Mutations in a minibinder against the Spiroplasma PTS system lactose-specific EIIA component

Target sequence: MNDRVEGKKYVKKKRNNIKGLELVAYAGEARSLIMECINNAKNNDFEKIDELMKEAEELLNQAHRSQADMLFEEAKEEYNEITLTIIHGQDHLMTTLLLKDLAYNLIEFWKKQKKWLELF

Starting binder sequence: VSLSASREARLLAALVESAAFEAQLDKILEEVKEDDDGDDEEVEYVEDLVARVRRSIRSDLEWLASQ

Predicted structure:
């Protein structure tokens, strides 16, 4: 009985750590790609931006899936522990989503500036 | 506070936070490797996630240092 309860806690802890790690990994990688896009646009280099932003969005979709899995487990009352890893992952996800929206605005600004300079 | 001093403070905070988080990554990876019920595919998957996080940390720090 006690060994079985400890086994369930260990498996759930490991799964929660992996989900938290997925949030950090995928959101963090997406952030790096978005920052690369911002830097490229700042230097008037737009050639790879669409590809990199699409890749970043795919990574953010994976982070969202990990978040959705955790919410589903919470709704089933199987998940009760919040760890610093999960909080850090959630922070990465939210800040990267905000960065993505801001990045689109910055990229459009520099695209318009480049087009304007080419006309005059 | 000047923009240079604020940027230096953010870099120092990022270095400290990154070191603490890398210790947490090491702990998670060790726990996964020590799991008798885990398989090699799970260990490899977690190793890949850890590698992705380490690269992201390096990229963030390099970006901060370059600004």
């Amino acid at each position: 009985m006690n060994d079985r309860v400890e086994g369930k806690k260990y498996v759930k802890k490991k799964r929660n750590n992996i989900k938290g790690l997925e949030l950090v990994a995928y959101a963090g990688e997406a952030r790096s790609l978005i920052m690369e896009c911002i830097n490229n646009a700042k230097n008037n280099d737009f050639e790879k931006i669409d590809e990199l932003m699409k890749e970043a969005e795919e990574l953010l979709n994976q982070a969202h899936r990990s978040q959705a899995d955790m919410l589903f487990e919470e709704a089933k009352e199987e998940y009760n522990e919040i760890t610093l890893t999960i909080i850090h992952g959630q922070d990465h996800l939210m800040t990267t989503l905000l960065l993505k929206d801001l990045a689109y605005n910055l990229i459009e600004f520099w695209k318009k500036q480049k087009k304007w300079l080419e006309l005059f | 506070v000047s923009l240079s001093a604020s940027r230096e403070a953010r870099l120092l905070a990022a270095l400290v936070e990154s070191a603490a988080f890398e210790a947490q990554l090491d702990k998670i990876l060790e726990e996964v490797k020590e799991d008798d019920d885990g398989d090699d595919e799970e260990v490899e998957y977690v190793e890949d996630l850890v590698a992705r996080v380490r690269r992201s940390i390096r990229s963030d720090l390099e970006w901060l240092a370059s600004q």

All structures, and all gains, losses and neutral effects described here, are computed rather than measured.

(1) The first mutant combines L15R and Y45H. Binder L15 has no stable target contact, while Y45, in helix 2, packs against target E22 and hydrogen-bonds to target E22 and Y26. Under these mutations, predicted affinity moves upward, and the mutant becomes the parent sequence. R15 stays off the interface, and H45 keeps only the E22 contacts. Binder E42, L49 and R52 gain packing on target I18, A25 and Y26, respectively. The smaller ring may let helix 2 settle closer, although neither mutation is tested alone.

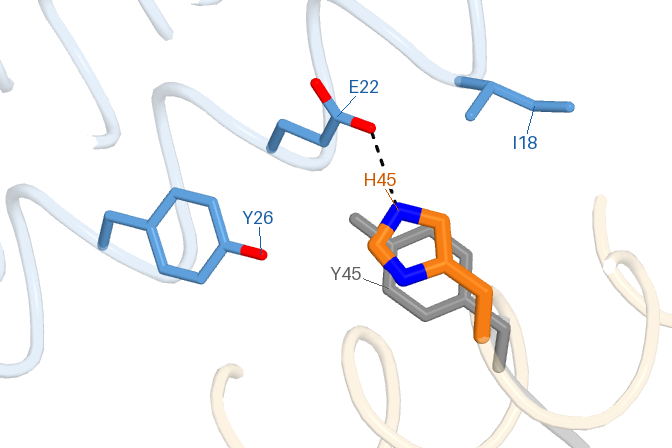
Y45H beside target I18, E22 and Y26, with the old side chain gray, the new one orange and target residues blue. In every panel, a dashed line is a polar contact in that particular model; the text counts only contacts that most of the models share.

(2) L25A and W63F shrink binder residues that rest on target L21 and M35, respectively. As far as predicted binding goes, the pair is beneficial, and both are carried forward. A25 only grazes L21, while F63 still covers M35. Binder F21 gains packing on target L21 and T85, and D60 hydrogen-bonds to target S32, though V53 loses target V24. Removing the leucine plausibly makes room for F21.

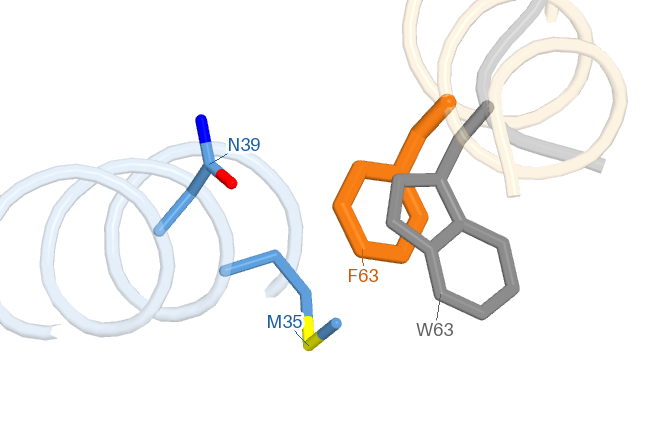
W63F with target M35 and N39.

(3) K33R and G38S alter a helix 1 residue and a loop residue of the binder, neither in steady contact with the target. Scored against the target, this mutant shows essentially no change in predicted affinity, so the parent sequence stands. R33 finds no partner, and S38 hydrogen-bonds to target K14. An exposed hydrogen bond competes with water and may be worth little.

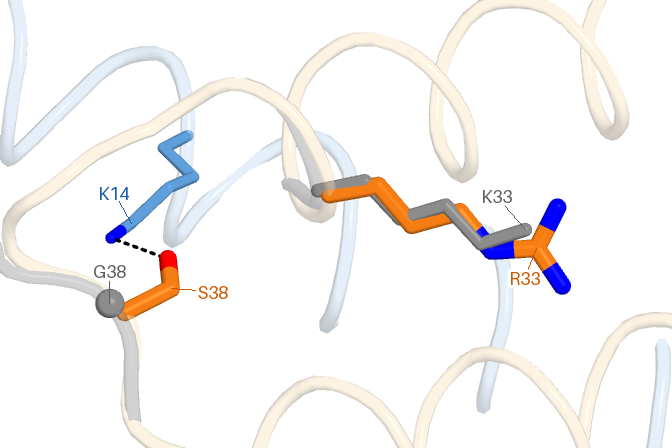
G38S and K33R, shown with target K14.

(4) I28N and E31F fall in helix 1, where binder I28 packs on target N17 and E31 brushes target Y10 and N17. Their predicted effect is to weaken binding greatly, and both are discarded. N28 makes only glancing contacts, while F31 packs on target V11, K14 and R15. Binder D35 and E42 switch their salt bridges from target K14 to target R15, and V32 loses K14. Either the lost hydrophobic side chain or the added ring could be displacing this end of the binder.

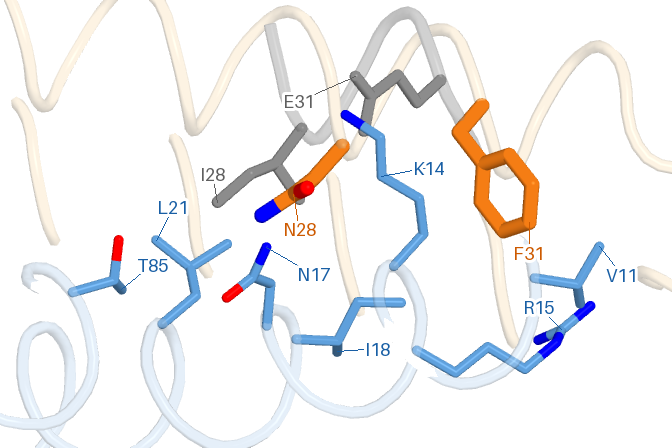
I28N and E31F among target V11, K14, R15, N17, I18 and L21.

(5) G38S returns alongside V53I and S56A. Binder G38 has no steady contact, V53 packs on target A25, and S56 lies against target G28, hydrogen-bonding to its backbone. The modeled complex suggests tighter binding than for the parent sequence, which this mutant replaces. S38 again bonds to target K14, I53 spans target L21, V24 and A25, and A56 still packs on G28. Binder I28 also reaches target L21. Since G38S showed no benefit in mutant 3, the likelier source is the helix 2 pair, with isoleucine filling a hydrophobic patch and helix-favoring alanine fitting over the glycine.

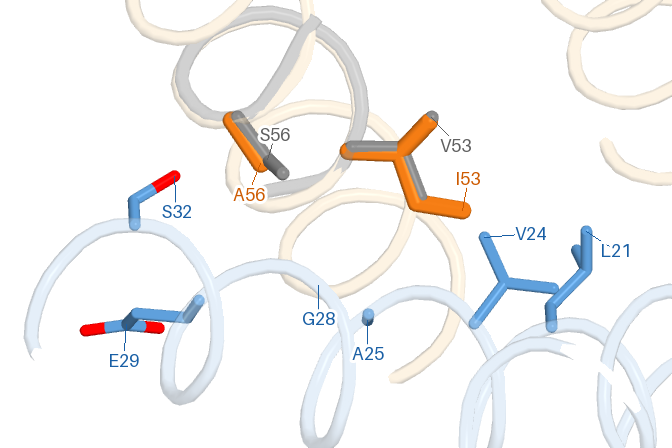
V53I and S56A against target L21, V24, A25 and G28.

(6) The next mutations are F21Y, D35L and A56V. Binder F21 packs on target L21, V24 and H88, D35 forms a salt bridge with target K14, and A56 sits on target G28. With these changes, predicted affinity moves downward, and the parent sequence is kept. Y21 retains only H88. L35 packs on K14 while binder D37 takes over the salt bridge, and V56 touches target G28 and E29. A hydroxyl may suit the hydrophobic patch around F21 poorly, but the other mutations could contribute.

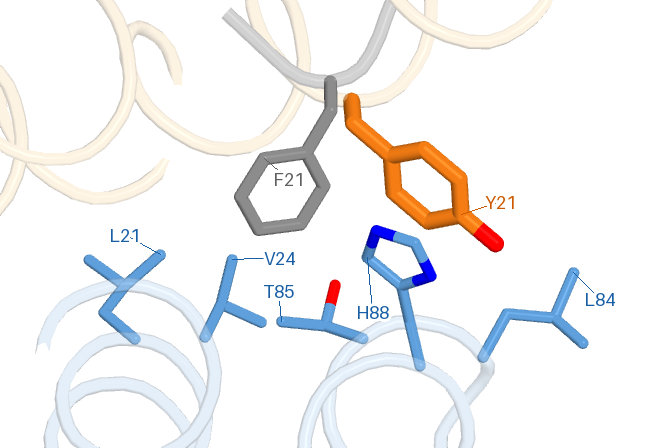
F21Y near target L21, V24, T85 and H88.

(7) S38G and D60W replace the binder serine that bonds to target K14 and the aspartate that forms a salt bridge with target R31 and a hydrogen bond with target S32. For predicted binding, the pair is about neutral, and it is not adopted. G38 hardly reaches K14, and W60 packs on R31. Either these polar links matter little, or the tryptophan packing makes up for them.

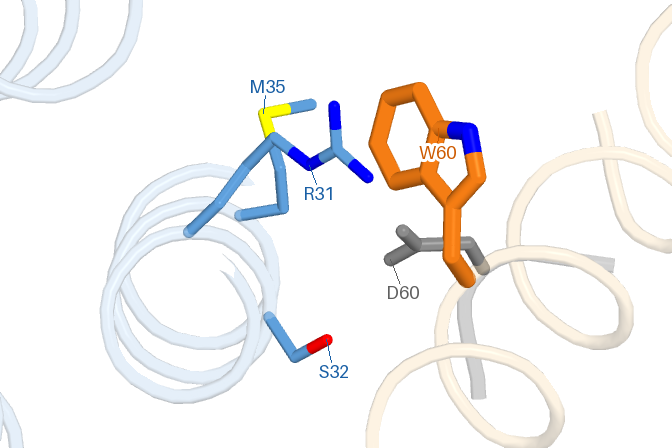
D60W beside target R31, S32 and M35.

(8) A56T and D60H change the binder alanine over target G28 and, again, the aspartate facing target R31 and S32. The computed result is no appreciable change in affinity, leaving the parent sequence in place. T56 still packs on G28, and H60 has no lasting contact. The D60 interactions thus appear dispensable, and position 56 seems to tolerate a small branched side chain.

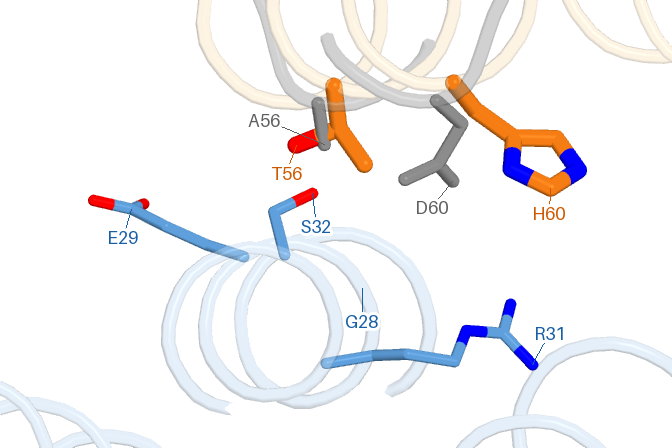
A56T and D60H with target G28, E29, R31 and S32.

(9) This mutant carries I28N, R52Y and I53M. Binder I28 packs on target N17 and L21, and I53 on target L21, V24 and A25. R52 lies across target A25 and Y26 and forms a salt bridge with target E29. Together the mutations are predicted to weaken binding severely, and they are dropped. The binder cannot be placed reliably, so no new contacts can be assigned. I28N is shared with mutant 4, which makes it a suspect without isolating it.

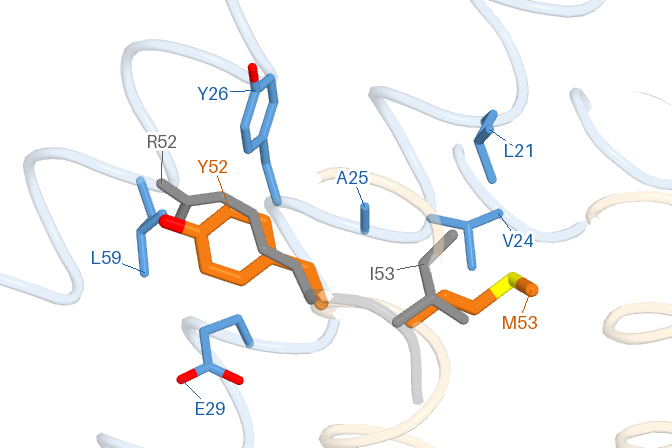
R52Y and I53M with target L21, V24, A25, Y26 and E29.

(10) D39S, in the binder loop, and V50I and I57D, in helix 2, all affect residues with no persistent target contact. Modeling suggests that they tighten binding, and the mutant becomes the parent sequence. None of the new residues engages the target steadily either, so the contacts do not explain the gain. An effect on the binder's own conformation is possible.

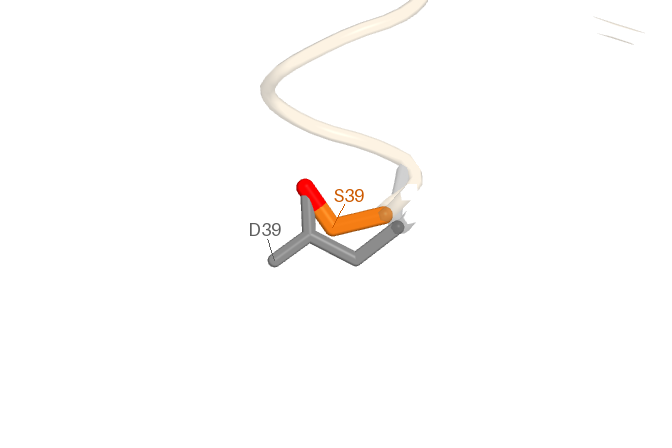
D39S, with no target residue close enough to be drawn.

(11) A25Q, E31P and L49P are introduced together. Binder A25 skims target L21, E31 skims target Y10 and N17, and L49 packs on target L21, E22, A25 and Y26. Under this combination, predicted affinity falls steeply, and the parent sequence is retained. No dependable binding mode emerges. Proline lacks the amide hydrogen needed for helical hydrogen bonding, so placing one in each helix probably distorts the scaffold, besides removing a central leucine.

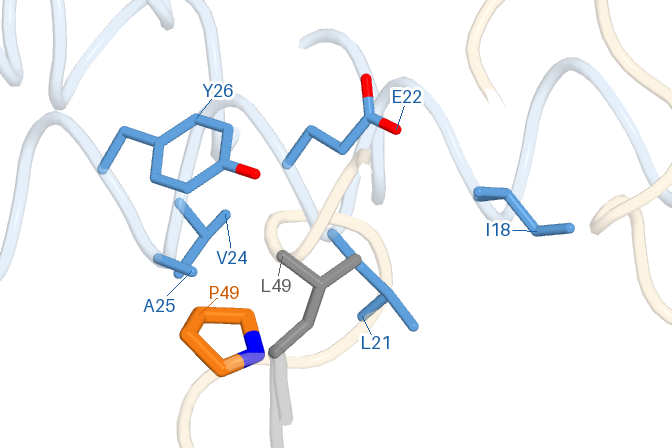
L49P laid onto the parent sequence's pose, with target I18, L21, E22, V24, A25 and Y26.

(12) A5E, Q24R and K33R lie in binder helix 1, and of the old residues only Q24 approaches the target, lightly, at T85. In terms of predicted binding, the set is roughly neutral and is not kept. R24 grazes target N17 and T85, while E5 and R33 make no steady contact. These positions are probably too peripheral for the changes to matter.

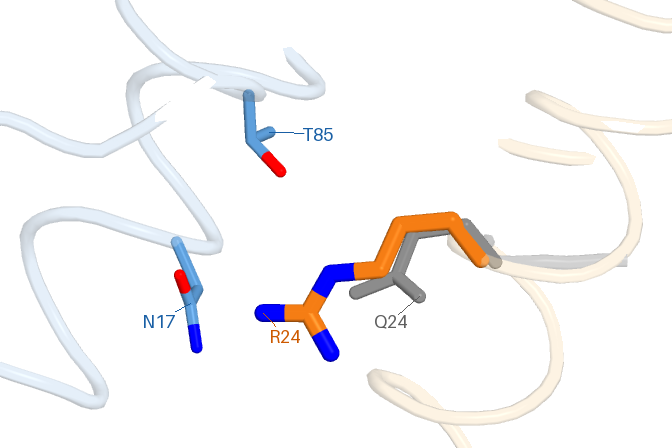
Q24R near target N17 and T85.

(13) I28L, L49H and S59T follow. Binder I28 rests on target N17 and L21, L49 on target L21, E22, A25 and Y26, and S59 just reaches target S32. The mutant shows a large loss in predicted affinity and is rejected. L28 adds target I18, H49 keeps the leucine's partners, and T59 packs on S32. However, binder D35 loses target Y10, and E42 loses target K14 and I18. Burying a polar histidine may be costly even with contacts preserved, and the altered shape at position 28 could also unsettle the loop end.

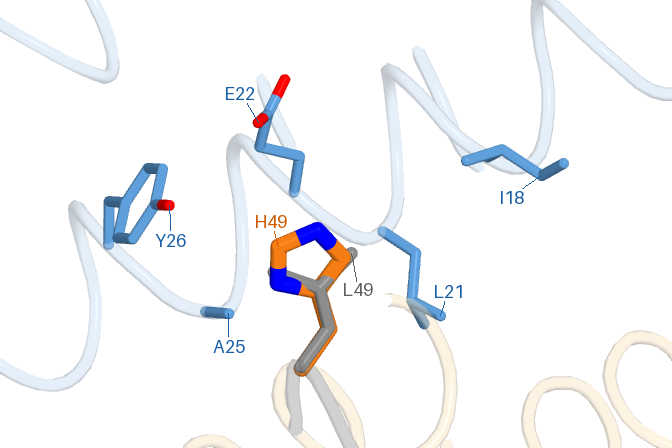
L49H among target I18, L21, E22, A25 and Y26.

(14) The mutations here are Q24H, E42P and R52L. Binder Q24 lightly touches target T85, E42 pairs with target K14 and packs on target I18, and R52 pairs with target E29 while covering target A25 and Y26. They are expected to weaken binding, so the parent sequence remains. H24 hydrogen-bonds to T85, and L52 keeps the packing while binder R55 takes over E29. P42 makes no stable contact, and binder D35 and S38 lose their packing on target Y10 and bond to K14, respectively. With E29 still paired, disruption around K14 seems the more likely cause.

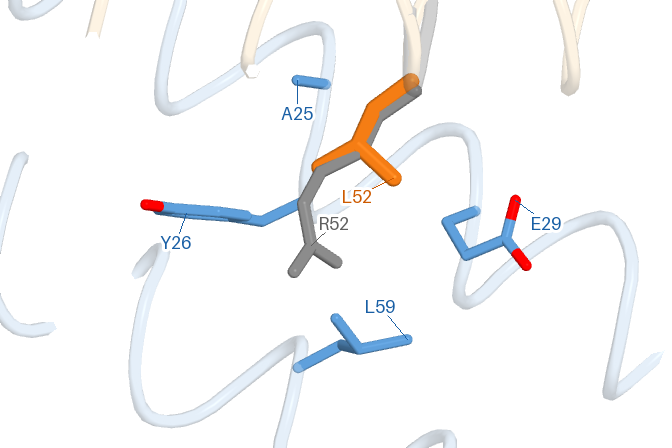
R52L with target A25, Y26 and E29.

(15) S18A changes a binder residue with no steady contact, while H45Y and F63W restore the starting residues facing target E22 and M35. The model suggests that binding is about unchanged, and the parent sequence is kept. Y45 regains its hydrogen bond to target Y26, W63 packs on M35, and binder S59 bonds to target S32. Either ring appears acceptable at each site, which cautions against crediting the gains of mutants 1 and 2 to ring size alone.

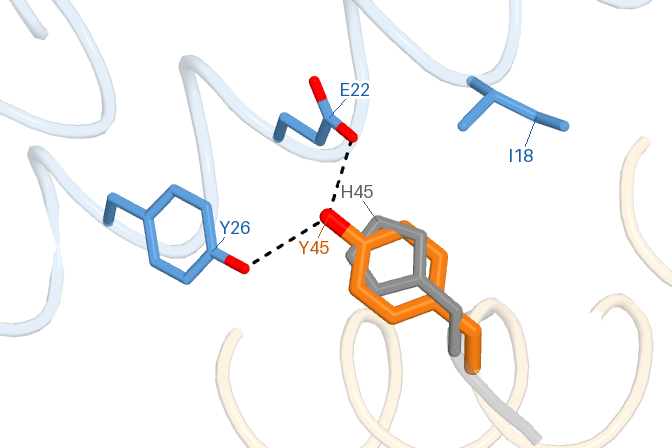
H45Y beside target I18, E22 and Y26.

(16) This mutant combines I28W, R52E and D60N. Binder I28 packs on target N17 and L21, R52 contacts target A25, Y26 and E29, and D60 now only brushes target S32. Predicted affinity moves sharply downward, and the mutations are not retained. The model yields no trustworthy arrangement of the complex. Tryptophan may be too bulky at position 28, and E52 would face the like charge of E29. D60N is a weaker suspect, given the earlier tolerance there.

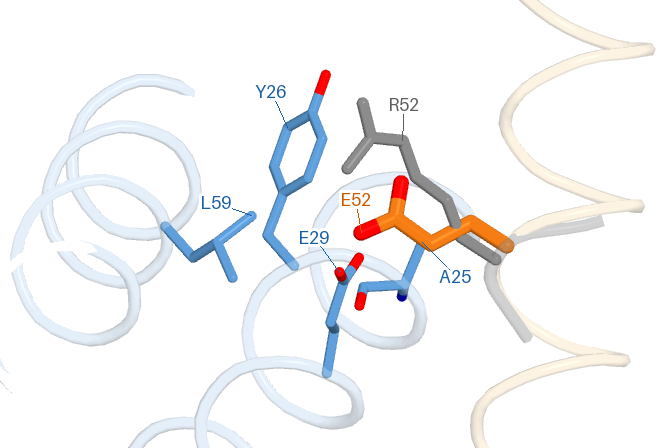
R52E with target A25, Y26 and E29.

The best design is mutant 10, which carries L15R, L25A, G38S, D39S, Y45H, V50I, V53I, S56A, I57D and W63F. It is predicted to bind far better than the starting binder, with a confidently modeled interface.

Final binder sequence: VSLSASREARLLAARVESAAFEAQADKILEEVKEDDDSSDEEVEHVEDLIARIRRADRSDLEFLASQ

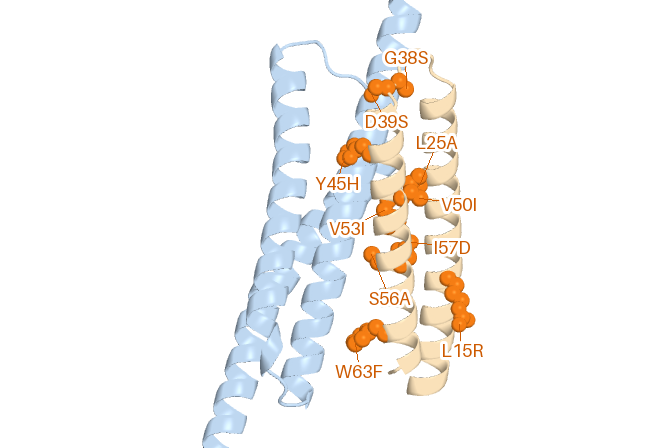
The final complex, with the target pale blue, the binder pale orange and side chains that differ from the start as orange spheres.

The predictions favor a hydrophobic center, with binder F21, I28, V32, V46, L49 and I53 covering target I18, L21, V24 and A25, and F21 extending to target T85 and H88. Small residues suit binder position 25, where alanine may leave room for F21, and position 56, over target G28. Around this center, the favored designs place acidic D35 and E42 at target K14, R52 at target E29, a hydrogen-bonding ring at position 45 by target E22, and an aromatic residue at position 63 on target M35. Binder positions 24, 33, 38 and 60 appear permissive.

Because mutations are always combined, the cautions are inferences. The predictions argue against helical prolines, polar residues at positions 21 and 49, and loss of the acidic contacts with target K14. Every mutant that replaces I28 fares far worse, and every one that replaces R52 fares worse or far worse, so the modeling favors keeping both.